User: A lysine on a helix of my target, a bacterial OsmC family peroxiredoxin, meets both chains of an antibody Fv. What surrounds it?

Target: MSVSAQIKWIDGFQFVGRVGDGPAIILDNPEGGSGPSPMQVVLMGIAGCSGMDVVSILKKKRSTFKGLKINITGDRKEDHPKGYTKIQMEFLVYGQGVKPSDVERAVELSVTKYCSAIGSIQAEVDYSYRILEE

Starting Fv: VH: QITLKESGPTLVKPTQTLTLTCTFSGFSLTTDYIGVSWIRQPPGKALEWLALIYWDDEKNNNPSLKSRLTVTKDTSKNQVVLTMTNMDPVDTATYYCARADFLDHLDYWGQGTLVTVSS VL: DIQMTQSPSSLSTSVGDRVTITCRASQGIKFFVAWYQQKPGKAPKLLIYEASFLSSGVASRFSGSGSGTDFTFTISSLQPEDVATYFCQQTDDSPSTFGQGTKLEIK

The two are predicted to dock like this:
């Protein structure tokens, strides 16, 4: 099965991307400032893909979580192509009575096995989690 | 070398209580994320999931049988026990125990024990 | 309860043929599907978990695919030892439920 997307140059370094006739996202450089850089969108794709796995697993485990945030950072090579060498993810799971063992295992399974975005990159991926009852 | 084995009576009269013991080796229910499940199969019919008990003593019973089922574990003996009350001839089946992983897939099964319920 | 409708109920084919078995869930179950092989008088054996992952020690001719409601199990080249009944199972919601099975025979 193939997946497709479209990206269109607008002006300067601004690009508009979409899938089919769906909503657009905007990419830019720091000087343009109208959207994240392409390399930042890569990080968001990784975190989003992993986040969807974690949400699916926690729902299956009937977790009482109410929210999820993922902080993600990536170190880049010094020479071209300046791809990510190391990515760090911190999963922030919000809710009362959330079982730490469910979160620990869900995150581990996503990062090490199920996440298609992580499986599509060569960077070393490390992770941690916190449970926030507030 | 993960193994599980079911033991208990093979013949039970209607209305009696069935007690089956699953004895396992090669893993322990002190290991995070692991559980043991009970499944039955009437002769020539589909598998029916009965119950699941996890390493942290969380339990999940089939709602259609919930009032009849009790599942317990003895971690020091590597045993899980199924108790099923008010047995009826329709409960005649091969009963299996199986190890459940974190996502409840049954990766290792016992050989099963046929339990016949008749007068 | 989530019903798993398995098709076909029986199949007779030749050694070396491609075999396809399907399961349809009565509601979306994401990827929480397993496939089992059961030979007469034996316990089921896990072949495929999470719709598409091969269980340890299982031959590469077995595969699975699908998500949501429609799932497929495939044997790429049937071998004599693959004569068995095959079951799907959903594990997304309690109670976990199994398909009725597909009896596979060789002509």
């Amino acid at each position: 099965m193939s997946v497709s997307a479209q990206i269109k140059w607008i002006d300067g370094f601004q690009f508009v991307g979409r899938v089919g006739d769906g909503p657009a996202i905007i990419l830019d450089n720091p000087e343009g400032g109208s959207g994240p850089s392409p390399m930042q969108v890569v990080l968001m794709g990784i975190a989003g893909c992993s986040g969807m796995d974690v949400v699916s697993i926690l729902k299956k485990k009937r977790s009482t979580f109410k929210g999820l945030k993922i902080n993600i950072t990536g170190d880049r090579k010094e020479d071209h192509p300046k791809g990510y060498t190391k990515i760090q993810m911190e999963f922030l799971v919000y809710g009362q009575g959330v079982k730490p063992s469910d979160v620990e295992r869900a995150v581990e399974l996503s990062v090490t096995k199920y996440c298609s975005a992580i499986g599509s990159i060569q960077a070393e991926v490390d992770y941690s989690y916190r449970i926030l009852e507030e | 070398q993960i193994t599980l084995k079911e033991s208990g009576p093979t013949l039970v009269k209607p209305t009696q209580t069935l007690t089956l013991t699953c004895t396992f080796s090669g893993f322990s229910l002190t290991t995070d994320y692991i559980g043991v499940s009970w499944i039955r199969q009437p002769p020539g019919k589909a598998l029916e999931w009965l119950a699941l008990i996890y390493w942290d003593d969380e339990k999940n019973n089939n709602p259609s049988l919930k009032s009849r089922l009790t599942v317990t574990k003895d971690t020091s003996k590597n045993q899980v026990v199924l108790t099923m009350t008010n047995m009826d001839p329709v409960d005649t089946a091969t009963y299996y125990c199986a190890r459940a992983d974190f996502l409840d897939h049954l990766d290792y099964w016992g050989q099963g024990t046929l339990v016949t319920v008749s007068s | 309860d989530i019903q798993m409708t398995q098709s076909p109920s029986s199949l007779s084919t030749s050694v070396g043929d491609r075999v396809t078995i399907t399961c349809r869930a009565s509601q979306g179950i994401k990827f929480f599907v397993a496939w089992y092989q059961q030979k007469p008088g034996k316990a089921p054996k896990l072949l495929i978990y999470e719709a598409s992952f091969l269980s340890s020690g299982v031959a590469s001719r077995f595969s699975g695919s699908g998500s949501g409601t429609d799932f497929t199990f495939t044997i790429s080249s049937l071998q004599p030892e693959d004569v068995a009944t095959y079951f799907c199972q959903q594990t997304d919601d309690s109670p976990s439920t199994f398909g009725q099975g597909t009896k596979l025979e060789i002509k």

Advisor: Every structure and binding verdict here is computed, not measured. Binder residues carry HC or LC for heavy or light chain, and numbering is sequential along each chain. That lysine, target Lys60, forms a salt bridge with HC Asp104 and lies against HC Leu103 and LC Phe32. Around it, the target offers nonpolar surface at Ile57, Leu109 and Tyr114 amid many basic side chains.

User: Does the first trial, HC Asp56Tyr, cost us any binding?

Advisor: Yes, predicted binding falls sharply. The aspartate forms a salt bridge with target Lys99, which neutral tyrosine cannot do. That may explain the loss, though the variant has no reliable pose.

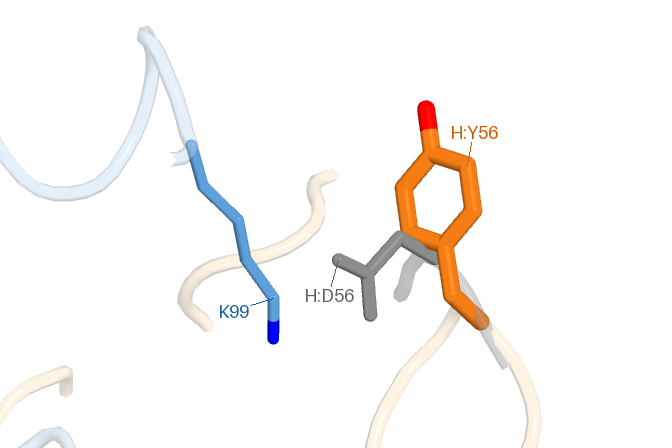
HC Asp56Tyr beside target Lys99, with the old side chain gray, the new one orange and target residues blue. Dashes in these pictures mark polar contacts in a single prediction; the description keeps to bonds found in a majority of the models.

User: How does HC Asp56Tyr combined with LC Phe32Leu change binding?

Advisor: It severely erodes predicted binding. Besides giving up the Lys99 bridge, it removes a ring that rests on target Ser56, Ile57 and Lys60. The complex cannot be modelled confidently, and HC Asp56Tyr is already damaging alone, so the leucine's share is unclear.

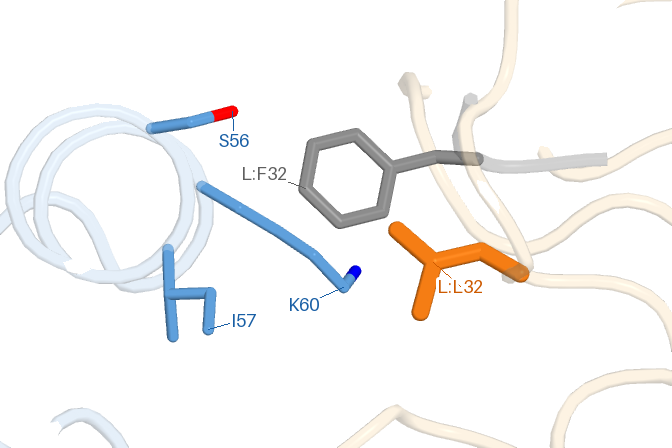
LC Phe32Leu with target Ser56, Ile57 and Lys60.

User: Does LC Lys30Glu make a better or a worse binder?

Advisor: A worse one, as predicted against the start, which remains the current lead. The lysine touches target Ser56 without a salt bridge, and the glutamate's placement is uncertain, so the contacts offer no explanation.

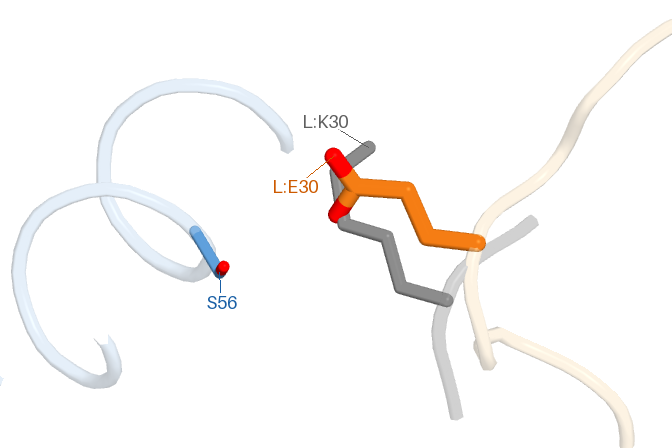
LC Lys30Glu near target Ser56.

User: Is there a cost to LC Glu50Met with LC Ser94Leu?

Advisor: No, predicted binding improves, and this becomes the current lead. Methionine keeps the glutamate's contact with target Tyr114, while leucine settles against target Arg62, which serine only grazes. LC Phe31 also gains contact with target Ser56. Nonpolar side chains plausibly suit the tyrosine ring and arginine stem, but neither mutation is tested alone.

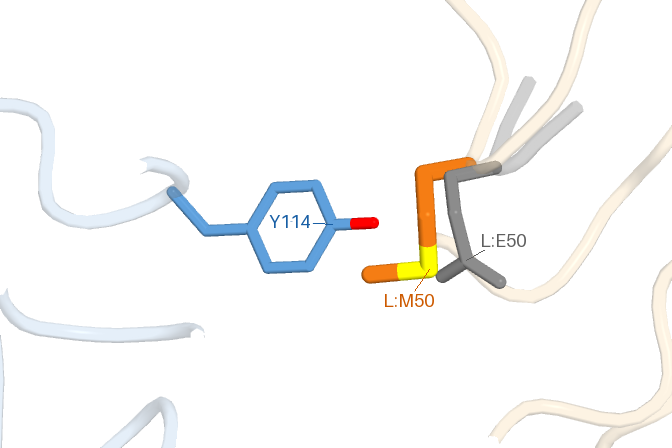
LC Glu50Met beside target Tyr114.

User: Briefly, what do HC Leu103Glu and LC Phe32Glu do to binding?

Advisor: They weaken it in the model. HC Glu103 hydrogen-bonds to target Tyr114 and LC Glu32 pairs with target Lys60, but both positions lose target Ile57. HC Asp104 switches its bridge from target Lys60 to Lys61, and light-chain packing on target Ser56 and Lys113 diminishes. The new polar bonds apparently cannot repay the lost packing.

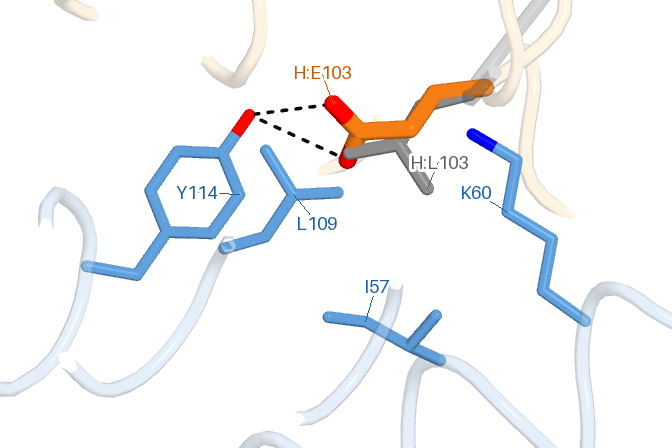
HC Leu103Glu among target Ile57, Lys60, Leu109 and Tyr114.

User: Is the binder better or worse with LC Phe31Trp and LC Asp92Trp?

Advisor: Better, by prediction, and both mutations join the current lead. LC Trp31 keeps the contact with target Ser56, and LC Trp92 lies against target Lys60, which the aspartate hardly reaches. A broad ring along the lysine's carbon chain may help, though the gain belongs to the pair.

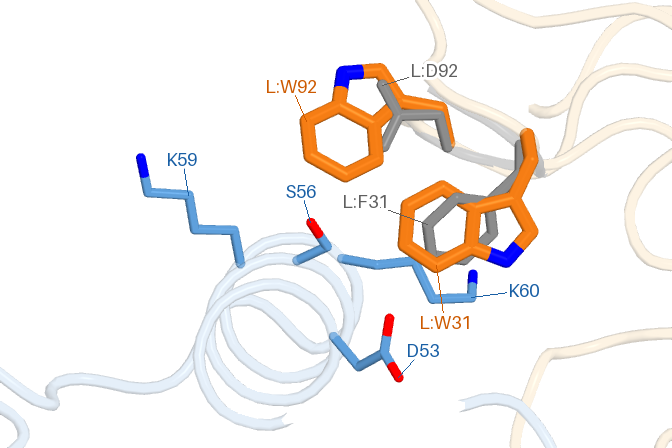
LC Phe31Trp and LC Asp92Trp with target Asp53, Ser56, Lys59 and Lys60.

User: Does LC Ser55Gln cost anything?

Advisor: No, predicted binding roughly holds. Neither side chain touches the target consistently. HC Asp104 loses its packing against target Lys60 with little apparent effect, and the current lead keeps serine.

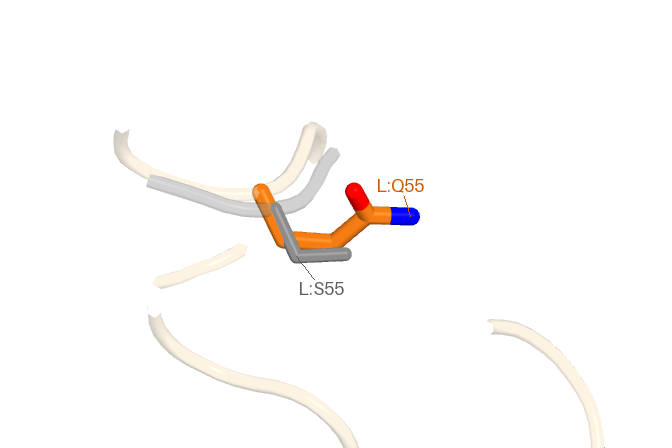
LC Ser55Gln, with no target residue close enough to draw.

User: Explain how HC Phe102Tyr with HC Asp104Thr changes binding.

Advisor: The pair lowers computed binding. Tyrosine adds a hydrogen bond to target Asp102 but loses the phenylalanine's contact with target Ile57 and backbone bond to target Lys61. Threonine reduces the salt bridge with target Lys60 to a hydrogen bond, and HC Trp55 leaves target Ser101. Either mutation could be responsible.

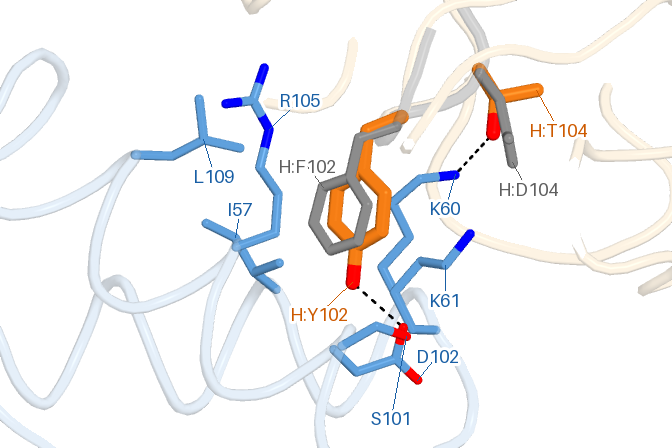
HC Phe102Tyr and HC Asp104Thr with target Ile57, Lys60, Lys61, Asp102 and Arg105.

User: Do HC Leu103Val and HC Asp104Tyr give a better or a worse binder?

Advisor: A far worse one is predicted, with no trustworthy pose. In the current lead, the leucine spans target Ile57, Lys60, Leu109 and Tyr114, and the aspartate pairs with Lys60. Valine's shorter reach and tyrosine's lack of charge may both matter.

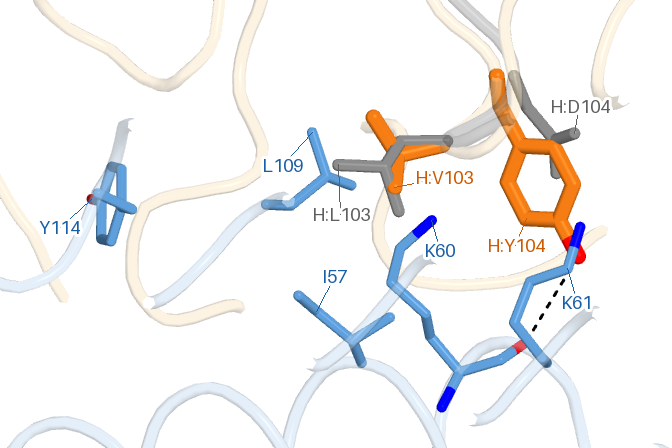
HC Leu103Val and HC Asp104Tyr with target Ile57, Lys60, Lys61, Leu109 and Tyr114.

User: Do we give up any binding with HC Asp104Arg?

Advisor: Yes, the predicted loss is large. No dependable pose emerges, but replacing the acidic partner of target Lys60 with a positive charge probably turns attraction into repulsion, especially with target Lys61 and Arg62 nearby.

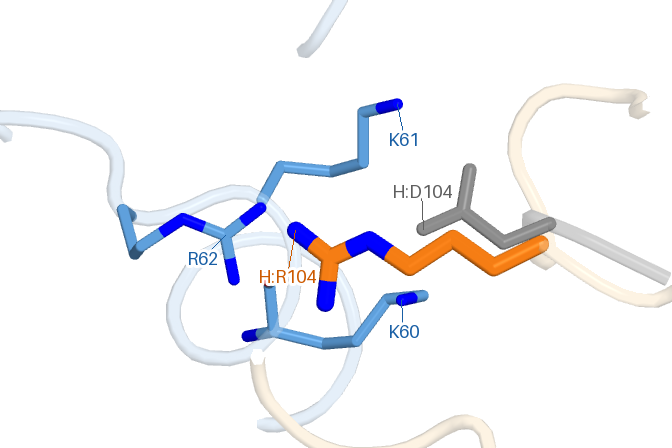
HC Asp104Arg laid onto the earlier design's pose, near target Lys60, Lys61 and Arg62.

User: How does HC Asp32Lys affect binding?

Advisor: It boosts predicted binding and enters the current lead. The aspartate has no stable target contact, whereas the longer, positive lysine forms a salt bridge with target Glu104. That likely explains the gain, even though HC Asp104 loses packing against target Lys60.

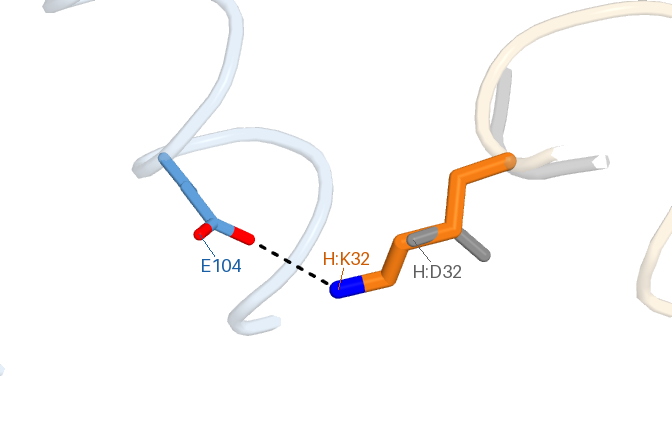
HC Asp32Lys beside target Glu104.

User: Assess HC Leu103Ile with HC His105Trp: better or worse?

Advisor: Worse, in the prediction. Isoleucine keeps target Lys60 but loses the leucine's contacts with target Leu109 and Tyr114, perhaps because it branches closer to the backbone. The histidine only brushes Tyr114, and tryptophan finds no lasting contact. A new hydrogen bond from HC Tyr54 to target Lys61 does not make up the difference.

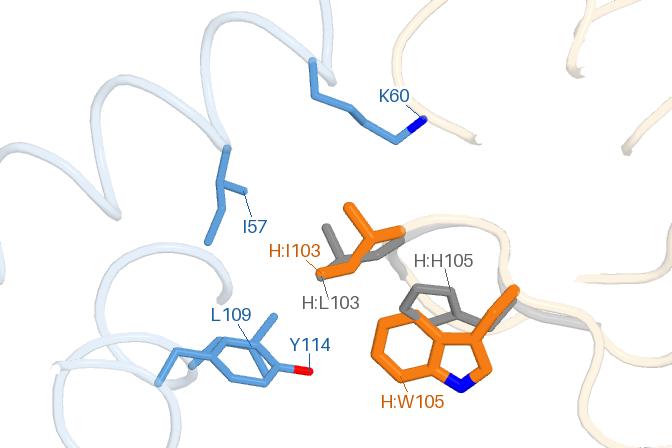
HC Leu103Ile and HC His105Trp with target Ile57, Lys60, Leu109 and Tyr114.

User: Does HC Phe102Asp carry a cost?

Advisor: Yes, modelled binding drops. The aspartate forms salt bridges with target Lys61 and Arg105 but gives up the ring's packing on target Ile57, Lys61, Asp102 and Leu109. Filling this space seems to matter more than matching the charges around it.

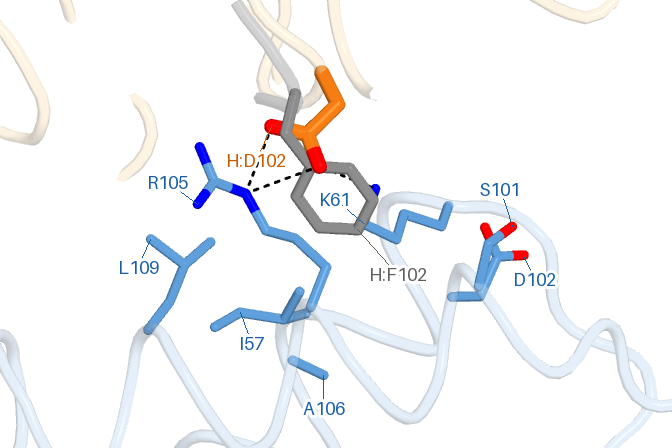
HC Phe102Asp among target Ile57, Lys61, Asp102, Arg105 and Leu109.

User: What happens to binding with LC Thr91Trp and LC Leu94Gln?

Advisor: It is predicted to weaken. Tryptophan keeps the threonine's backbone hydrogen bond to target Lys60 and adds packing there, while glutamine, like leucine, rests on target Arg62. These contacts do not account for the decline.

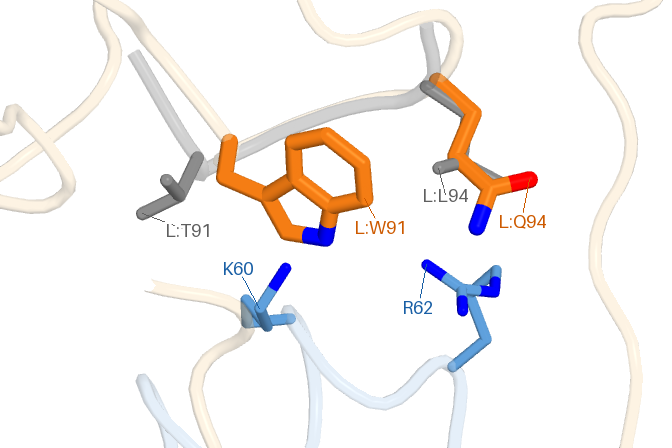
LC Thr91Trp and LC Leu94Gln with target Lys60 and Arg62.

User: On the current lead, does LC Lys30Glu make a better or a worse binder?

Advisor: Neither; predicted binding stays comparable, and lysine is retained. Glutamate hydrogen-bonds to target Ser56 where lysine simply packs, and HC Phe102 loses touch with target Ile57. The same mutation sets the starting design back, so its effect seems to depend on the surrounding sequence.

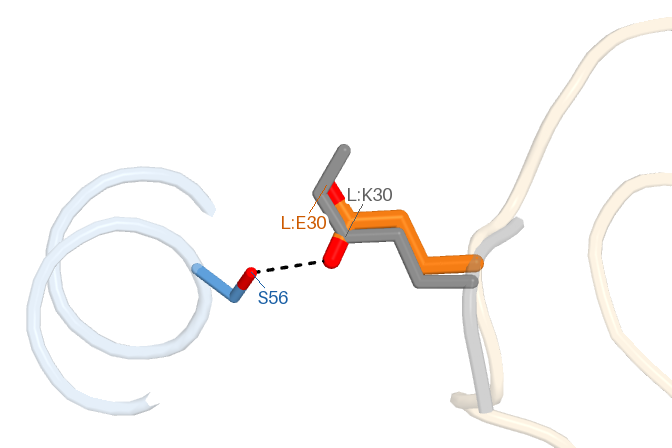
LC Lys30Glu beside target Ser56.

User: Do HC Asp104Glu and LC Phe53Lys cost us anything?

Advisor: Yes, expected binding declines. Glutamate preserves the bridge to target Lys60, but lysine only skims target Lys113, where phenylalanine covers both Lys113 and Tyr114. LC Tyr49 also loses packing on Lys113, and HC Glu58 nears the like-charged target Asp102, although LC Trp31 gains target Asp53. Losing the ring is a plausible cause that this trial does not isolate.

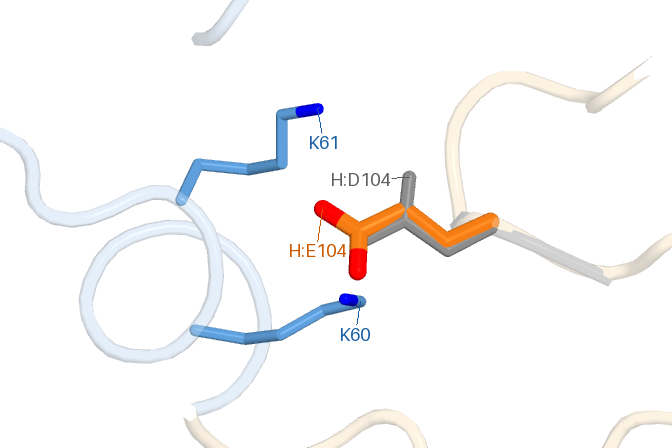
HC Asp104Glu with target Lys60 and Lys61.

User: How do HC Phe102Arg and LC Trp31Ile change binding?

Advisor: They erode predicted binding heavily, leaving no credible pose. Arginine replaces a well-packed ring with positive charge near target Lys61 and Arg105. Isoleucine removes an indole that, in the current lead, rests on target Tyr114. Both could contribute.

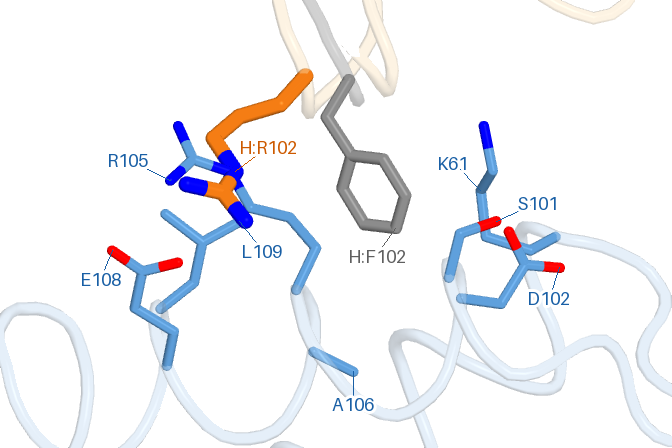
HC Phe102Arg laid onto the earlier design's pose, near target Lys61, Asp102, Arg105 and Leu109.

User: Which design comes out best overall?

Advisor: The one carrying HC Asp32Lys with LC Phe31Trp, LC Glu50Met, LC Asp92Trp and LC Ser94Leu. Its predicted binding is far better than the start's, and its interface is modelled with moderate confidence.

Final Fv: VH: QITLKESGPTLVKPTQTLTLTCTFSGFSLTTKYIGVSWIRQPPGKALEWLALIYWDDEKNNNPSLKSRLTVTKDTSKNQVVLTMTNMDPVDTATYYCARADFLDHLDYWGQGTLVTVSS VL: DIQMTQSPSSLSTSVGDRVTITCRASQGIKWFVAWYQQKPGKAPKLLIYMASFLSSGVASRFSGSGSGTDFTFTISSLQPEDVATYFCQQTWDLPSTFGQGTKLEIK

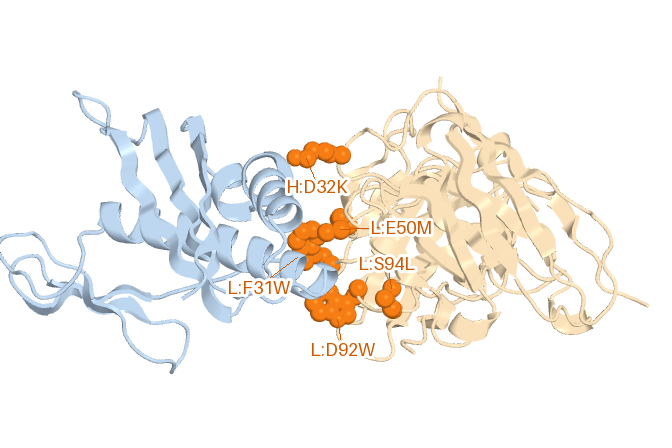
The whole final complex, with the target pale blue, the binder pale orange and side chains that differ from the start as orange spheres.

User: What does this target want from a binder?

Advisor: The predictions favor a nonpolar center with well-placed charges around it. In the third heavy-chain loop, HC Phe102 fills the space among target Ile57, Lys61, Arg105 and Leu109, HC Leu103 reaches target Leu109 and Tyr114, and HC Asp104 pairs with target Lys60. Every trial altering these positions lowers predicted binding, though most include another mutation.

At the edge, the models favor acidic HC Asp56 facing target Lys99 and basic HC Lys32 facing target Glu104. On the light chain, where the evidence comes from paired mutations, they favor aromatic rings at LC 31, 32, 53 and 92, and nonpolar side chains at LC 50 and 94.

They argue against positive charge at HC 104, against removing the acid at HC 56, and against trading central packing for acidic side chains simply because the site is rich in lysine and arginine.